# Substitutions in a minibinder against DNA-binding protein HU

The target is DNA-binding protein HU from the FCB group of bacteria. Its binding site combines hydrophobic strand residues with neighbouring loops rich in proline and aspartate.

Target sequence: MTREELTRDIAARTGLSRREAGAAIEAALAIIEEALCRGDSVFLRGFGCFEPRPGLRRRARDPRGGGTMEIPSRTRPFFRPYDRLKEAVGRAMTEYIPSAFFHPGGPGIAKVSICGSFNDWNRDSDPMQRLPDGSWVAEIPLPAGRTFSYMFSVDGRLVPDPDPDVPRDDSGRSLRSL

Starting binder: DEFEPLEILLRYYIERLERKAARTGDPEEKRRLRERIAFFEATLEFLRSPGTSYEEKLPKMEEFYRTDARRIREEMAQ

The target's strands supply A100, F101, F102, L131 and V137, together with charged E139 and R176, while its loops supply D133, D163 and D165. The 78-residue binder meets them with helices 1 and 3, and all higher residue numbers denote the target.

All structures and binding changes are computational predictions, unconfirmed by measurement. Each round modifies the best design so far, called the reference.

## Round 1: I8K and Y12E

With I8K and Y12E, the binder is likely poorer than the reference. In helix 1, I8 rests against target A100, V137, A138 and E139, while Y12 covers A100, F101 and F102 and hydrogen-bonds to D163. The variant cannot be placed reliably, plausibly because charges suit this largely nonpolar surface badly.

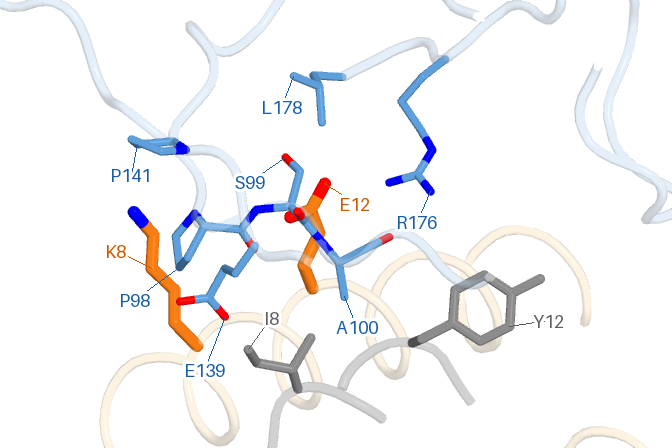
I8K and Y12E overlaid on the reference pose near target A100, E139 and R176, with old side chains gray, new ones orange and target residues blue. The close-ups each come from a single predicted structure, whose polar contacts are dashed; a bond that most other predictions lack is treated as absent in the text.

## Round 2: E15L and R16Q

Once E15L and R16Q are in the sequence, predicted affinity is about unchanged. Helix 1 gives up salt bridges from E15 to target R176 and from R16 to D163 and D165, leaving only glancing contacts. These bridges appear dispensable, but the reference is retained.

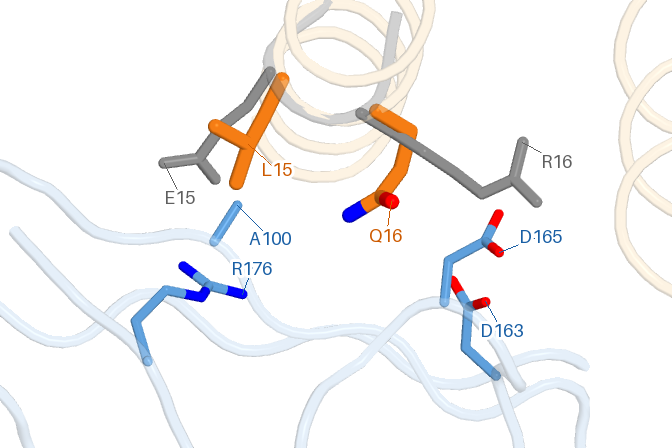
E15L and R16Q beside target D163, D165 and R176.

## Round 3: I8L and Y12Q

The I8L and Y12Q variant is predicted to bind more loosely. Its placement is uncertain. Leucine keeps position 8 hydrophobic and glutamine is neutral, so avoiding charge is not enough; losing the ring over target F101 and F102 may matter.

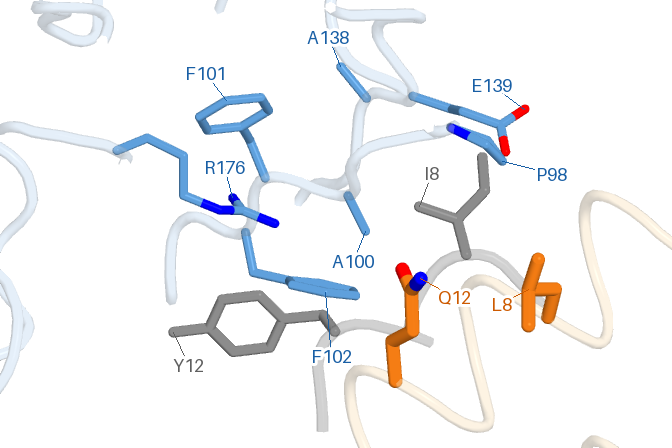
I8L and Y12Q near target A100, F101, F102 and E139.

## Round 4: Y12E and R73L

Y12E and R73L push predicted binding downward. Besides the ring at 12, the binder loses the helix 3 arginine that forms a salt bridge and a backbone hydrogen bond with target D133. No dependable arrangement emerges, and either loss could contribute.

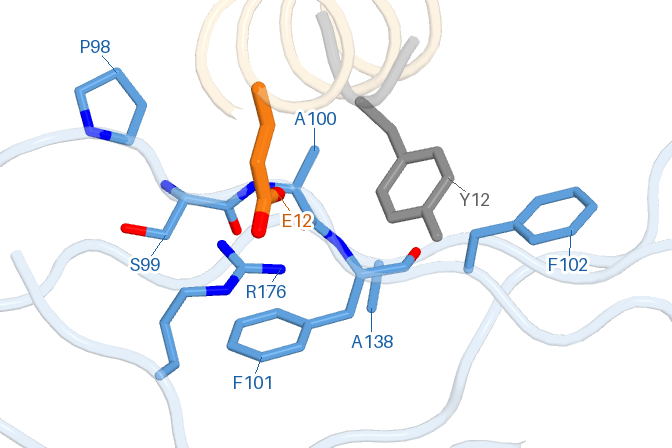
Y12E overlaid on the reference pose near target A100, F101 and F102.

## Round 5: L9A and R16N

For L9A and R16N, the computed direction is toward weaker binding. The docking is unresolved. L9 sits against target F102, L131 and V137, a patch alanine is probably too small to fill. Because R16Q is tolerated in round 2, L9A is the stronger suspect.

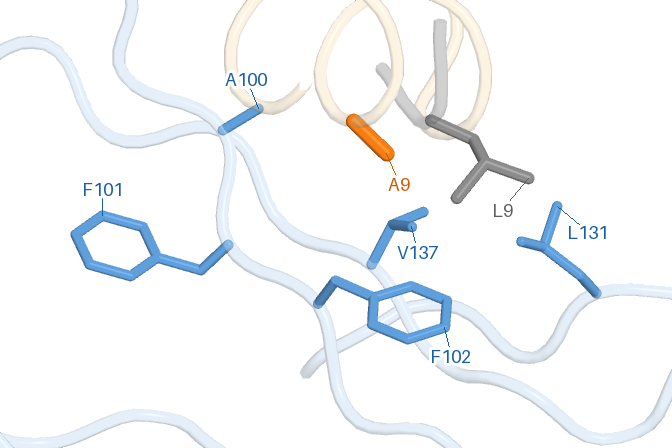
L9A overlaid on the reference pose near target F102, L131 and V137.

## Round 6: R16F and Y65H

R16F and Y65H give a worse predicted binder. Phenylalanine cannot pair with target D163 and D165, and histidine offers less nonpolar surface than Y65, which lies along L131, P132 and D133 from helix 3. Without a trustworthy model of the complex, both explanations are tentative.

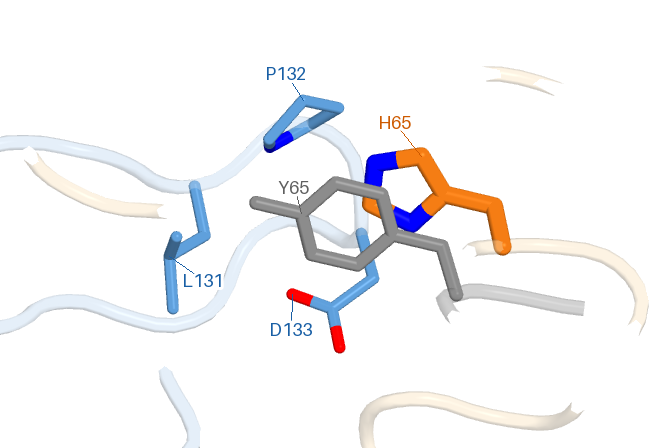
Y65H beside target L131, P132 and D133.

## Round 7: E4Q and Y12D

E4Q and Y12D likely make the binder poorer than the reference. The variant's position is poorly defined. E4 has no persistent target contact, so suspicion falls on exchanging the ring at 12 for a short acid near target F102 and the similarly charged D163.

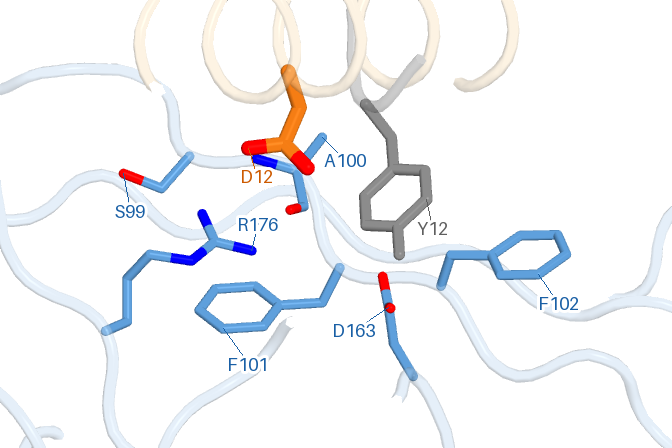
Y12D overlaid on the reference pose near target F101, F102 and D163.

## Round 8: P5A and L9A

With P5A and L9A in place, expected affinity is lower. P5 contacts target Q129 and L131, adjoining the patch under L9. Trimming both plausibly removes too much hydrophobic surface, although no reliable complex is available to show this. The starting design remains the reference.

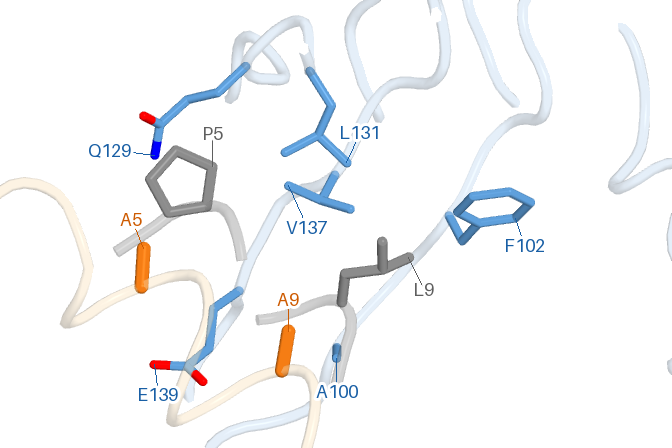
P5A and L9A overlaid on the reference pose near target Q129, L131 and V137.

## Round 9: E15S and M76F

The E15S and M76F variant is predicted to bind far more tightly. In helix 3, F76 keeps the methionine's contacts with target F102 and D163 and also reaches P104 and P162. Aromatic rings fit well against prolines, which may explain the gain, although M76F is not tested alone.

S15 loses the salt bridge to target R176, which binder R19 now rests against, while P5 leaves Q129 and I8 leaves A100. Both substitutions enter the reference.

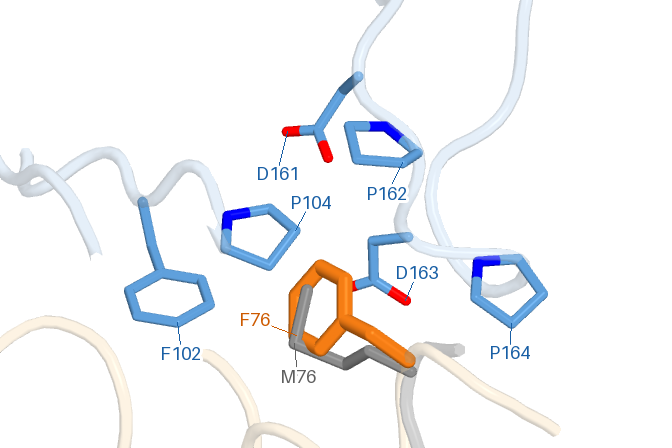
M76F among target F102, P104, P162 and D163.

## Round 10: R11W and F76L

R11W and F76L push predicted binding sharply downward. Tryptophan cannot maintain the helix 1 salt bridge to target E139, and leucine lacks the flat ring that spans F102, P104 and P162. The binder has no well-defined placement, and the two effects cannot be separated.

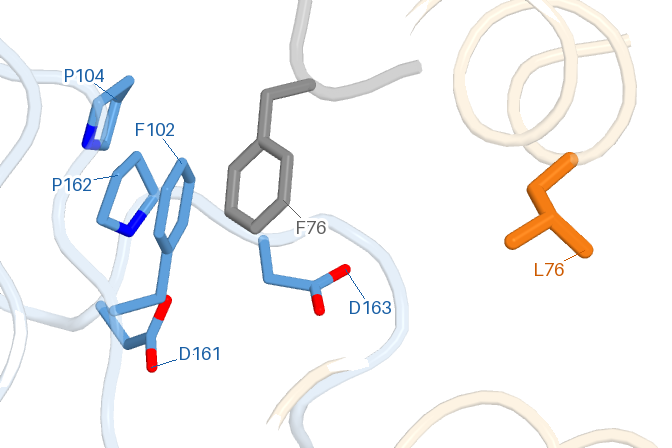
F76L overlaid on the reference pose near target F102, P104 and P162.

## Round 11: R16Y and R73Y

For R16Y and R73Y, the computed change is a large loss of binding. The docking is again uncertain. R73 only grazes the target in this reference and R16 has tolerated glutamine, so lost contacts explain little. Bulky rings, or less positive charge near the acidic loops, may be responsible.

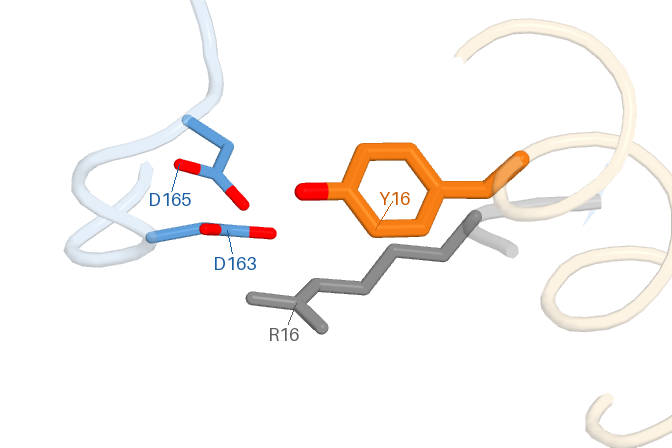
R16Y overlaid on the reference pose near target D163 and D165.

## Round 12: E4F and I8M

E4F and I8M give a much worse predicted binder. Like isoleucine, M8 contacts target V137, A138 and E139, and F4 just brushes Q129, but L9 loses V137. The hydrophobic fit may be disturbed, though these modest changes hardly account for so large an effect.

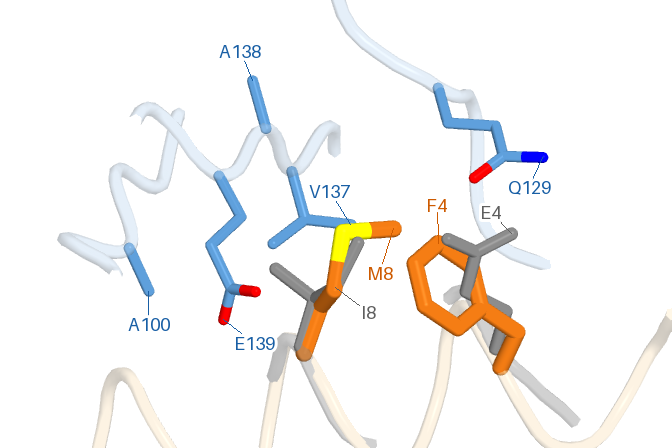
E4F and I8M near target Q129, V137, A138 and E139.

## Round 13: R16H and Y65M

With R16H and Y65M, the binder is likely far poorer than the reference. Histidine is shorter than arginine and mostly neutral, making it a weak partner for target D163 and D165. Methionine removes the ring against L131 and P132. Either may matter, as the complex is not reliably modelled.

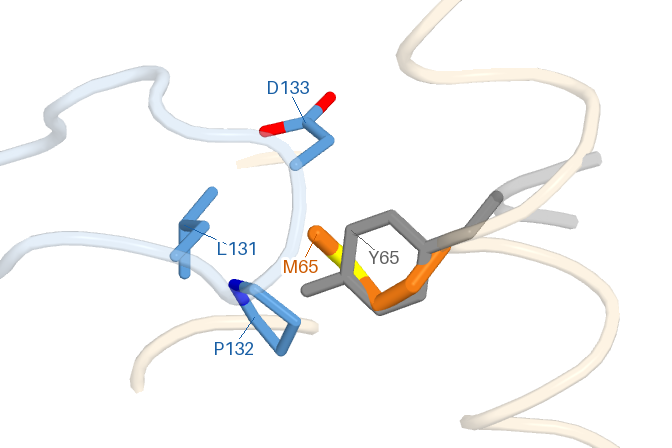
Y65M beside target L131, P132 and D133.

## Round 14: R23K and Y65F

Once R23K and Y65F are introduced, predicted affinity stays about level. F65 preserves the contacts with target L131, P132 and D133, suggesting that the ring supplies most of them. In helix 1, K23 only skims D165, where arginine forms a salt bridge. Binder P5 regains Q129 and R19 leaves R176. Neither substitution is kept.

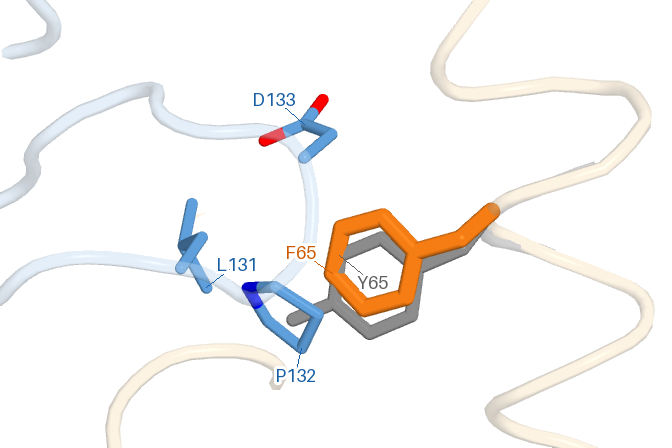
Y65F against target L131, P132 and D133.

## Round 15: L9I and E75K

The L9I and E75K variant is predicted to bind far more loosely. No credible arrangement is obtained. Isoleucine branches closer to the backbone and may fit target F102, L131 and V137 less well. E75, in helix 3, has only marginal contact with P164, but an effect of reversing its charge cannot be excluded.

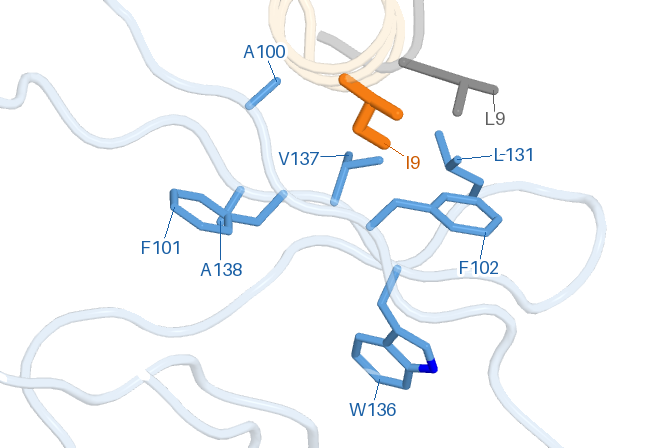
L9I overlaid on the reference pose near target F102, L131 and V137.

## Round 16: Y12W and E74A

Y12W and E74A push predicted binding strongly upward. W12 still covers target A100, F101 and F102 but lacks the hydrogen bond to D163, and binder R19 no longer rests on R176. The larger ring may bury more nonpolar surface. Position 74 has no lasting target contact, though alanine could stabilize helix 3, so the credit is unassigned. Both substitutions enter the reference.

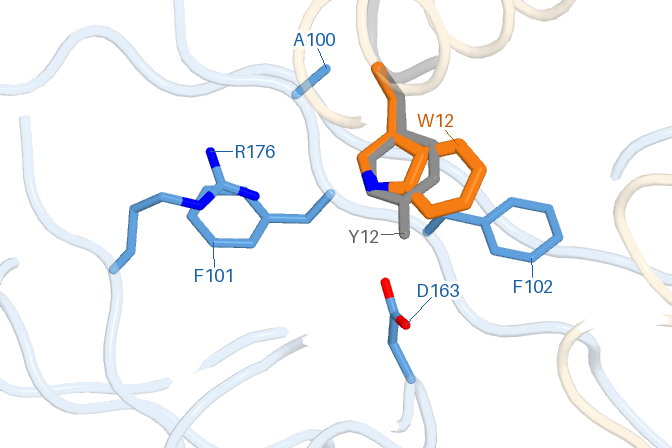
Y12W near target A100, F101, F102 and D163.

## Round 17: E45A and Y65F

For E45A and Y65F, the computed direction is toward weaker binding. Position 45, in helix 2, makes no stable target contact, and F65 keeps L131, P132 and D133. Binder P5 gains Q129, and R73 gains a hydrogen bond to the P104 backbone. These contacts do not explain the decline. Y65F is tolerated in round 14, so E45A or the changed background may be involved. The reference stands.

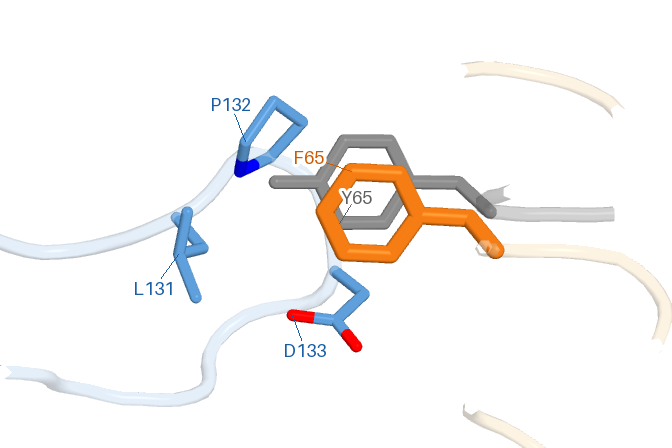
Y65F alongside target L131, P132 and D133.

## The resulting design

The best design is that of round 16, carrying Y12W, E15S, E74A and M76F. Its interface is modelled with confidence, and its predicted binding is far stronger than that of the starting design.

Final binder: DEFEPLEILLRWYISRLERKAARTGDPEEKRRLRERIAFFEATLEFLRSPGTSYEEKLPKMEEFYRTDARRIRAEFAQ

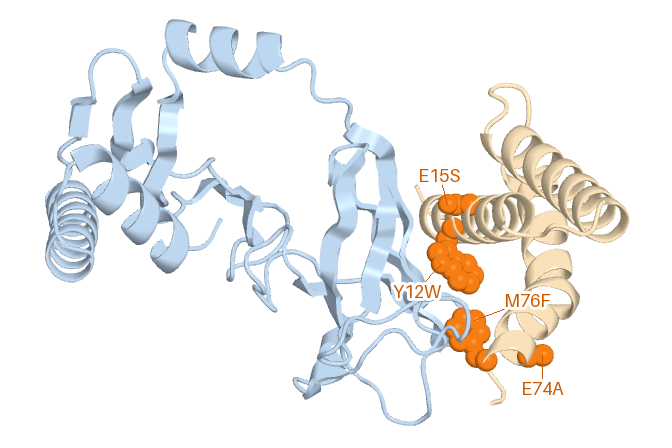
The final complex, with the target pale blue, the binder pale orange and side chains differing from the start as orange spheres.

## What the predictions favor

Because every round pairs two substitutions, preferences at single positions are inferences. The predictions favor hydrophobic coverage around target F102: tryptophan at binder position 12 over A100, F101 and F102, and phenylalanine at 76 reaching P104 and P162. They also favor isoleucine at 8 against V137, leucine at 9 against F102, L131 and V137, and a six-membered aromatic ring at 65, with tyrosine the safer choice.

Around this core, binder R11 pairs with target E139, R16 with D163 and D165, R23 with D165, and R73 with D133. The bridges from 16 and 23 appear negotiable, and position 15 needs none.

The changes to avoid are acidic or small polar residues at 12, smaller side chains at 9, and aromatic residues at 16. Even conservative hydrophobic exchanges at 8 and 9 accompany weaker predicted binding, suggesting that this surface selects for shape as well as hydrophobicity.